# Editing a helical minibinder against a Cytophagales thioredoxin domain

The starting design is a 63-residue minibinder that lays its second and third helices against a thioredoxin domain-containing protein from Cytophagales. All structures and outcomes here are computed, not measured, and real binding could differ.

Target sequence, possibly one domain of the protein: MKKILFVLALLIGSFATQAQNFKTIKLADLEKIMEPKDDKIYVVNFWATWCRPCIKELPYFERLQKKYADKNVKVILLAVEDAEQKVKIFIKKKKIQSQVYLLTGAKVDKWVPKVDKDWDGAIPVTLFIDGKTKKREFHMGDLTEADLNKKVESIVKQTK

Starting binder: DDEIEELVREFFYNYPRPEPSYFFLDMYSALRAAPGDPARRAYLLDLMRFFARKMRERRRRRA

In silico complex, binder last:
């Protein structure tokens, strides 16, 4: 009966499908993102589907990632809400192309101070990480597209 | 609901400035929009409590 072998091959192929731009992460994974071992520049935007100013600026980050697609810059859209289905529906509906992580299973008083000790938990915030120099810059509040691009361009120039 | 209303009263009584109010209003609006999502509701309450605590700490440092 060759039908059983054919079904097993299909099942193996199916489990290899999620090269999609969405992954659920825990606090330990966030800590690794903040301490990269390569020389890339990471632009980590903390957002949620209920945060109106976060949503307004998401296109700025999408265009930034495209502008630096062949450069040493990686945009990460880090969702901070306990609502996996809402995030998945949102990124599909908006056709988000940048890497999306969803932080789950971490209490606010445990993970927020690990990102920045002075952060009050308000979003949006953007964390800039230079993988080569290990320097971090934490921006509280929204950014204009012009200011976002100026900041990244400045970091790229300094990282020669 | 009583805890949510107390947090809202505490926030606006102690922090009348618009900038912190916008973030708090977005959280409050999200809470009201998710009556059937207990995990999201619990997370939003945790965030509201954390934010309120940080604002109280800042006020004490300024006083």
């Amino acid at each position: 009966m060759k039908k059983i072998l054919f079904v097993l091959a299909l099942l193996i192929g199916s489990f290899a499908t999620q090269a999609q731009n969405f992954k659920t992460i825990k606090l330990a994974d966030l800590e690794k993102i903040m301490e990269p071992k390569d020389d890339k520049i990471y632009v980590v935007n903390f957002w949620a589907t209920w945060c109106r100013p976060c949503i307004k600026e998401l296109p700025y980050f999408e265009r930034l990632q495209k502008k630096y697609a062949d450069k040493n810059v990686k945009v990460i859209l880090l969702a901070v809400e306990d609502a996996e289905q809402k995030v998945k529906i949102f990124i599909k509906k908006k056709k988000i192309q940048s890497q999306v992580y969803l932080l789950t299973g971490a209490k606010v008083d445990k993970w927020v101070p690990k990102v920045d000790k002075d952060w009050d938990g308000a979003i949006p915030v953007t964390l800039f990480i230079d993988g080569k120099t290990k320097k971090r810059e934490f921006h509280m509040g929204d950014l204009t597209e012009a200011d976002l691009n100026k900041k990244v361009e400045s970091i790229v120039k300094q990282t020669k | 609901d009583d805890e949510i209303e107390e947090l809202v009263r505490e926030f606006f009584y102690n922090y009348p400035r618009p900038e912190p109010s916008y973030f708090f209003l977005d959280m409050y609006s999200a809470l009201r929009a998710a009556p059937g999502d207990p995990a999201r509701r619990a997370y939003l309450l945790d965030l509201m409590r954390f934010f309120a605590r940080k604002m109280r700490e800042r006020r004490r440092r300024r006083a």

The binder's Phe23, Asp26, Met27 and Ala30 on helix 2, with Leu44 and Leu47 on helix 3, surround the target's Trp50. Helix 3 also runs past the target's Val108 and brings Phe50, Phe51, Lys54, Met55 and Arg58 against the loop carrying its Asp120.

Every edit is in the binder. Each mutant is made from and compared with the working design, the best so far.

## 1. What comes of tyrosine in place of Phe23 and glutamate in place of both Asp46 and Lys54?

This mutant is predicted to bind more weakly and is set aside. Originally, Phe23 rests on the target's Trp50 and Gly121 to Ala122 and Ile123, Asp46 hydrogen-bonds to its Val108 backbone, and Lys54 lies against its Asp120. The mutant has no reliable placement, so its contacts are unknown. Glutamate near Asp120 could be repelled, but no edit can be singled out.

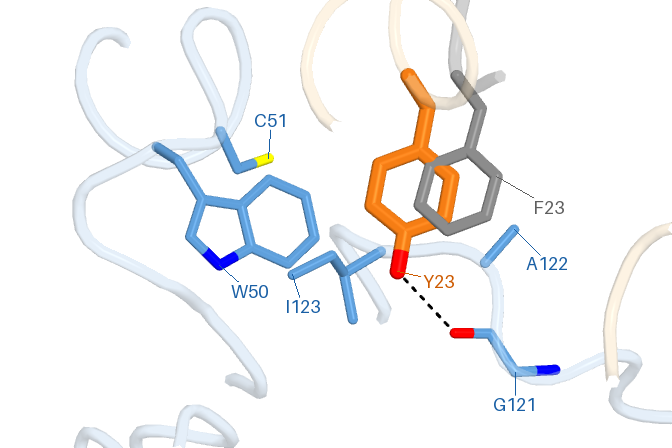
Tyrosine in place of Phe23 near the target's Trp50, Gly121 and Ile123, with the old side chain gray, the new one orange and target residues blue. Each close-up shows one of several predicted models, with close polar atoms joined by dashes; a bond that most other predictions lack is treated as absent in the text.

## 2. How does phenylalanine in place of Leu47 fare?

Predicted binding is about the same, so leucine stays. Both side chains, on helix 3, touch the target's Val108 and Gly121. The ring gives up the target's Trp50 and reaches Val80 and Trp111 instead, perhaps an even exchange of nonpolar contact.

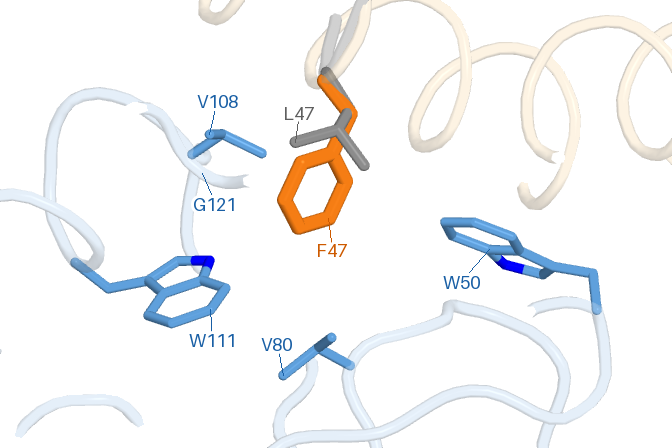
Phenylalanine in place of Leu47, with the target's Trp50, Val80, Val108 and Trp111.

## 3. What about isoleucine in place of Asp26 and glycine in place of both Ala39 and Leu44?

The combination is computed to be strongly unfavorable and is dropped. Asp26 and Leu44 both lean on the target's Trp50, and Asp26 forms a salt bridge with its Arg52, while Ala39 only grazes its Asp82. The mutant cannot be placed with confidence. Lost charge pairing, lost packing and glycine's tendency to loosen helices could all contribute.

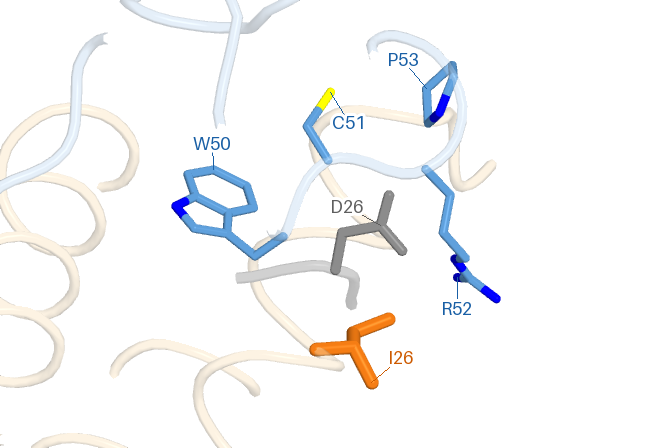
Isoleucine in place of Asp26, laid onto the earlier design's pose, near the target's Trp50 and Arg52.

## 4. Does tyrosine in place of Phe50 matter?

The edit is computed to be neutral and is not kept. Either ring, projecting from helix 3, lies against the target's Val108, Asp109, Val112 and Asp120. The added hydroxyl seems to fit without finding a partner.

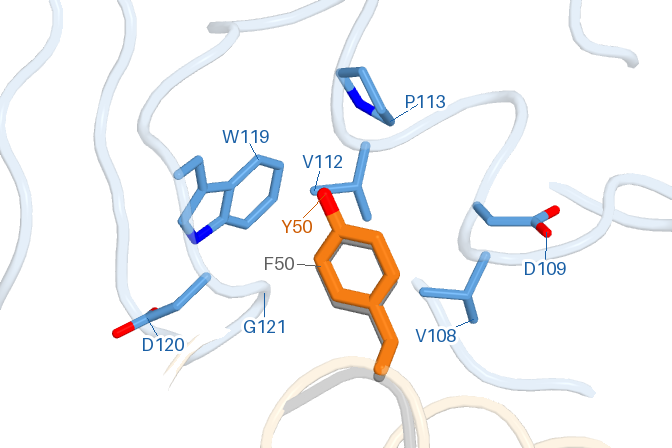
Tyrosine in place of Phe50, with the target's Val108, Asp109, Val112 and Asp120.

## 5. What follows from tyrosine in place of Phe23 and leucine in place of both Phe50 and Phe51?

The mutant is predicted to bind more weakly, and the working design stands. All three original rings touch the target's loop from Asp120 to Ile123, and the mutant's position is too uncertain to show what replaces those contacts. Two smaller side chains together may leave the loop poorly covered, though the edits cannot be separated.

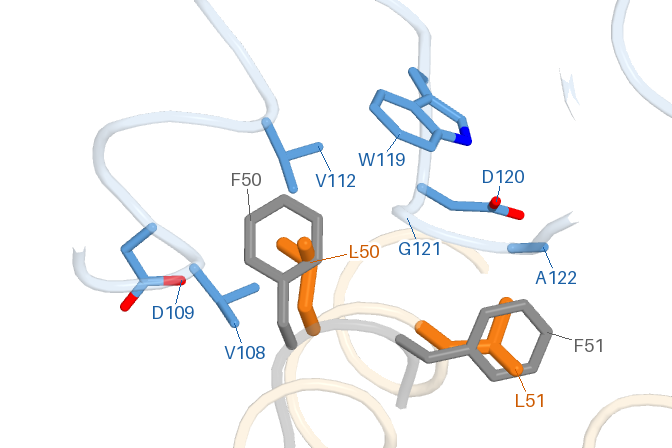
Leucines in place of Phe50 and Phe51, near the target's Val112, Asp120 and Ala122.

## 6. What does leucine in place of Met27 do?

It is predicted to make the binder hold more tightly, and this mutant becomes the working design. Both side chains pack from helix 2 onto the target's Trp50, and the binder's Tyr22 now meets the target's Arg52. Leucine is less flexible than methionine and may settle against the indole ring at less cost.

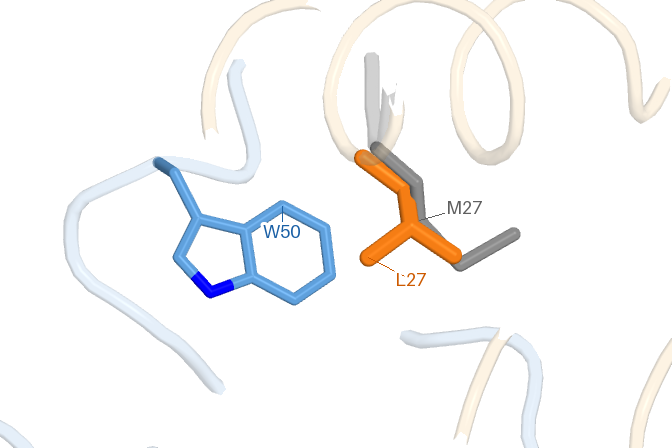
Leucine in place of Met27 beside the target's Trp50.

## 7. How does histidine in place of Leu47 compare?

Binding is predicted to stay much the same, and leucine remains. Histidine keeps the contacts with the target's Trp50 and Val108, and hydrogen-bonds to the backbone of Gly121, where leucine simply packs. That bond may offset the cost of enclosing a polar ring.

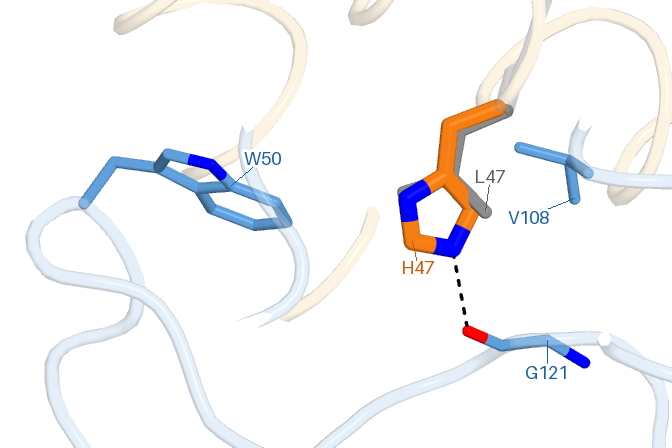
Histidine in place of Leu47, with the target's Trp50, Val108 and Gly121.

## 8. What happens with leucine in place of Ala30, glutamate in place of Arg40 and histidine in place of Phe50?

Together they are computed to be unfavorable, and none is kept. Leu30 still touches the target's Trp50. Glu40 replaces a like-charge encounter with the target's Lys86 with a salt bridge, and His50 hydrogen-bonds to its Asp109 and Trp119 backbone.

Elsewhere, the binder's Lys54 gains a hydrogen bond, but Tyr22 leaves the target's Arg52, Asp26 loses its bond to that residue's backbone, and Phe51 leaves the target's Ala122. These losses may outweigh the new polar contacts.

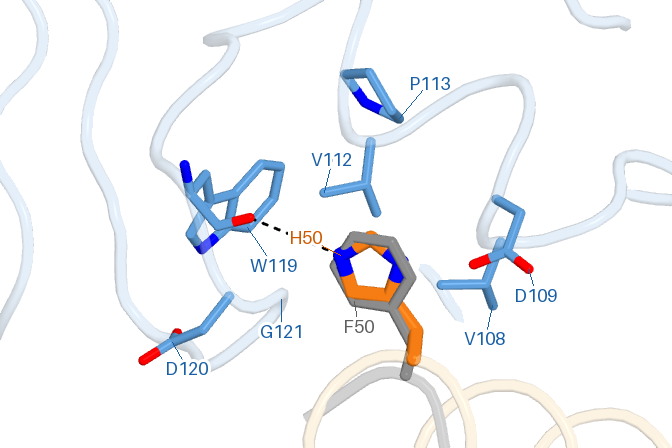
Histidine in place of Phe50, with the target's Val108, Asp109, Trp119 and Asp120.

## 9. What of valine in place of Phe23, asparagine in place of Asp37 and serine in place of Ala39?

This mutant is predicted to bind far more weakly and is discarded. No dependable arrangement of the complex emerges. In the working design, Phe23 covers the target's Trp50, Ala122 and Ile123, whereas Asp37, in a loop, and Ala39 have little or no target contact. Shrinking the ring to valine is therefore the likeliest cause, though it is not tested alone.

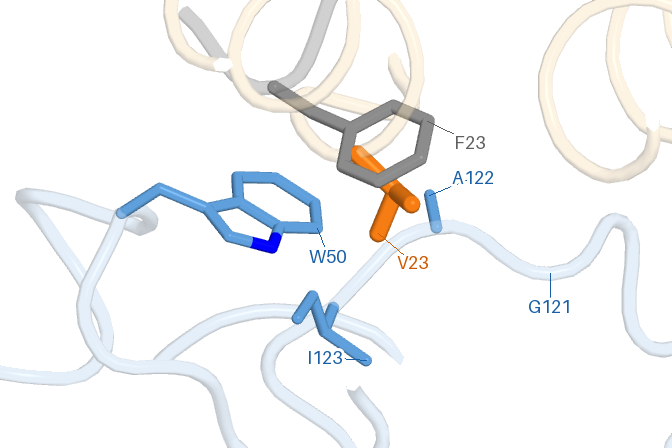
Valine in place of Phe23, laid onto the earlier design's pose, near the target's Trp50, Ala122 and Ile123.

## 10. How do valine in place of Tyr22, serine in place of Asp26 and isoleucine in place of Leu27 fare?

These helix 2 edits are computed to be highly unfavorable and go no further. Ser26 and Ile27 still touch the target's Trp50, but Val22 loses its Arg52, and Ser26 loses both Cys51 and Arg52, including the backbone hydrogen bond. The binder's Phe50 also leaves the target's Gly121. Releasing the Arg52 region plausibly explains much of the decline.

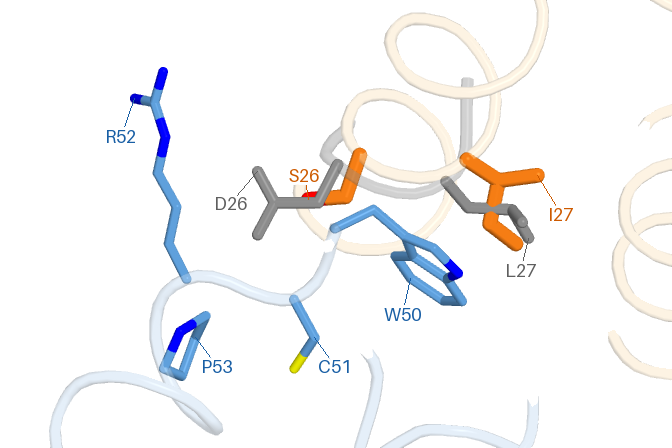
Serine in place of Asp26 and isoleucine in place of Leu27, with the target's Trp50, Cys51 and Arg52.

## 11. Does isoleucine in place of Leu25 make a difference?

Predicted binding hardly changes, so the edit is left behind. Leucine has no consistent target contact and isoleucine only brushes the target's Arg52, suggesting that this helix 2 position is peripheral.

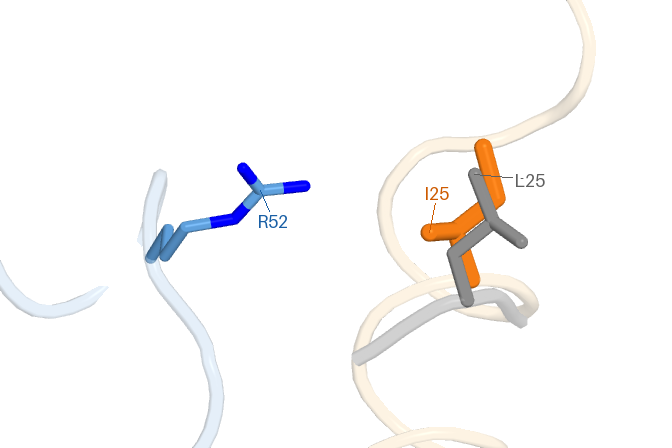
Isoleucine in place of Leu25 near the target's Arg52.

## 12. What results from alanine in place of Glu6, isoleucine in place of Tyr22 and methionine in place of Ala52?

The mutant is predicted to bind more tightly, and all three edits enter the working design. Where Tyr22 meets the target's Arg52, Ile22 meets its Pro53, a natural nonpolar partner. Binder positions 6, on helix 1, and 52, on helix 3, make no steady target contact before or after. They could act through the fold, so isoleucine cannot take sole credit.

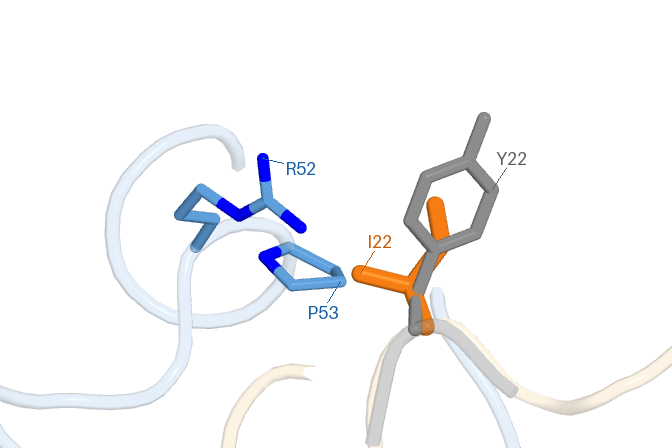
Isoleucine in place of Tyr22, with the target's Arg52 and Pro53.

## 13. What does tyrosine in place of Phe23 do alone?

It is computed to be roughly neutral, and phenylalanine stays. Tyrosine preserves the packing on the target's Trp50, Ala122 and Ile123 and adds a hydrogen bond to its Gly121 backbone. Other contacts shift, with the binder's Leu47 losing Gly121. This tolerance suggests that the accompanying edits matter in mutants 1 and 5.

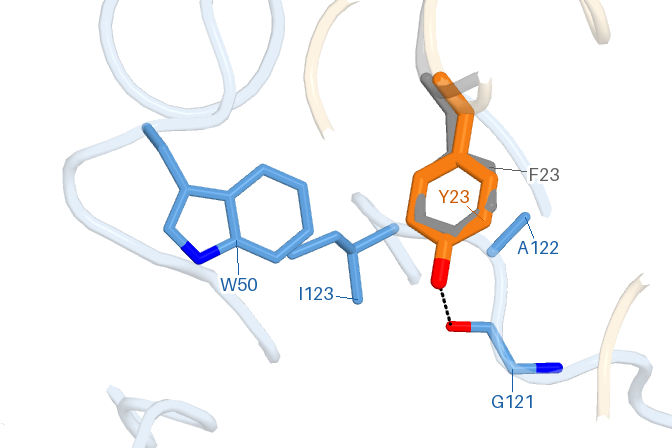
Tyrosine in place of Phe23, with the target's Trp50, Gly121, Ala122 and Ile123.

## 14. What about glutamate in place of Ile22, tryptophan in place of Phe23 and serine in place of Arg40?

Predicted binding is similar, and the working design is unchanged. Glu22 stays on the target's Pro53 and adds a salt bridge to its Arg52, while Trp23 keeps phenylalanine's partners. Ser40 leaves the target's like-charged Lys86 and only skims Asp82 and Ala83. The contacts do not explain why these apparent gains bring no benefit.

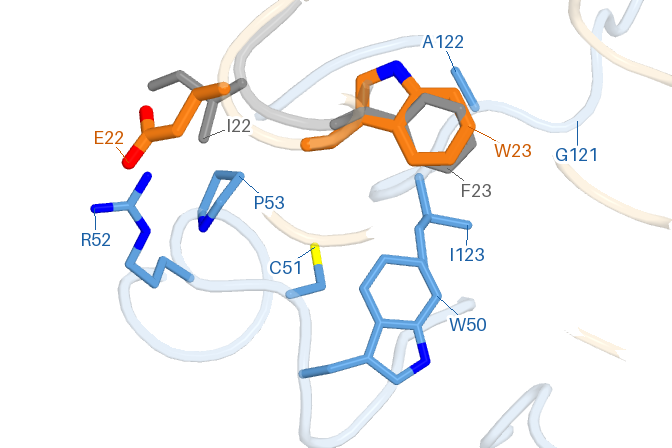
Tryptophan in place of Phe23 and glutamate in place of Ile22, with the target's Trp50, Arg52, Pro53 and Ile123.

## 15. How does threonine in place of Phe50 compare?

The edit is computed to be about neutral and is not adopted. Phenylalanine spans the target's Val108, Asp109, Val112, Pro113, Asp120 and Gly121, while threonine retains only Val108. The binder's Tyr43 also loses its bond to the target's Trp111. New hydrogen bonds from the binder's Phe51 backbone and Lys54 to the target's backbone at Asp120 and Lys117 may compensate.

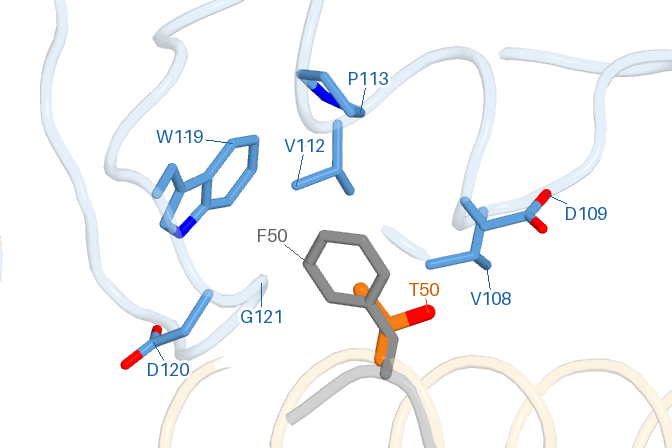
Threonine in place of Phe50, with the target's Val108, Val112 and Asp120.

## 16. What comes of serine in place of Pro20, tyrosine in place of Phe23 and histidine in place of Leu47?

This combination is computed to be favorable and becomes the working design. Tyr23 keeps the ring's packing and again hydrogen-bonds to the target's Gly121 backbone. His47 retains only Val108 of leucine's partners. The binder's Asp26 gains the target's Cys51 and Arg40 pairs with its Glu81, although Tyr43 loses Val108 and Trp111, and Asp37 nears the like-charged Asp82.

Position 20 has no steady target contact either way, but removing proline may relax helix 2. Since the tyrosine and histidine edits are each neutral alone, the gain could come from serine or from the combination.

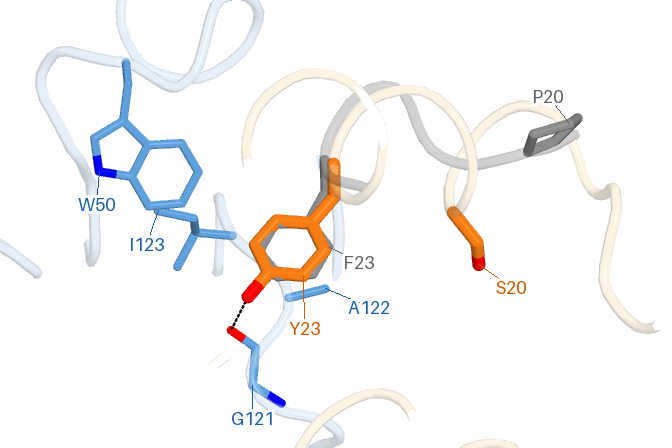
Tyrosine in place of Phe23 and serine in place of Pro20, with the target's Trp50, Gly121 and Ile123.

## What does this target want from a binder?

The best design is mutant 16, which carries Ala6, Ser20, Ile22, Tyr23, Leu27, His47 and Met52. It is predicted to bind far more tightly than the start, with a confidently modelled interface.

Final binder: DDEIEALVREFFYNYPRPESSIYFLDLYSALRAAPGDPARRAYLLDHMRFFMRKMRERRRRRA

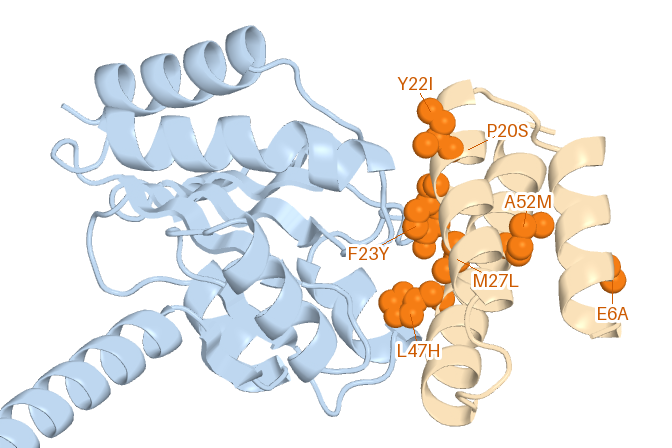
The final complex, with the target pale blue, the binder pale orange and side chains that differ from the start as orange spheres.

The predictions favor enclosing the target's Trp50 with an aromatic ring at binder position 23, leucine at 27, and the retained Ala30 and Leu44. Leucine at 27 is the only edit shown to help alone. Beside that patch, they favor keeping Asp26 against the target's Arg52, and isoleucine at 22 appears to suit its Pro53.

On helix 3, position 47 accepts leucine, phenylalanine or histidine, and position 50 accepts phenylalanine, tyrosine or threonine. The best design keeps the binder's Tyr43 against the target's Val80 to Asp82, and Phe51, Lys54 and Arg58 against its Asp120.

The predictions disfavor combinations that shrink position 23 to valine, replace Asp26, put glycines in helix 3, swap both Phe50 and Phe51 for leucine, or bring glutamate near the target's Asp120, although none of these changes is tested alone. An added hydrogen bond or salt bridge is no guarantee of tighter predicted binding.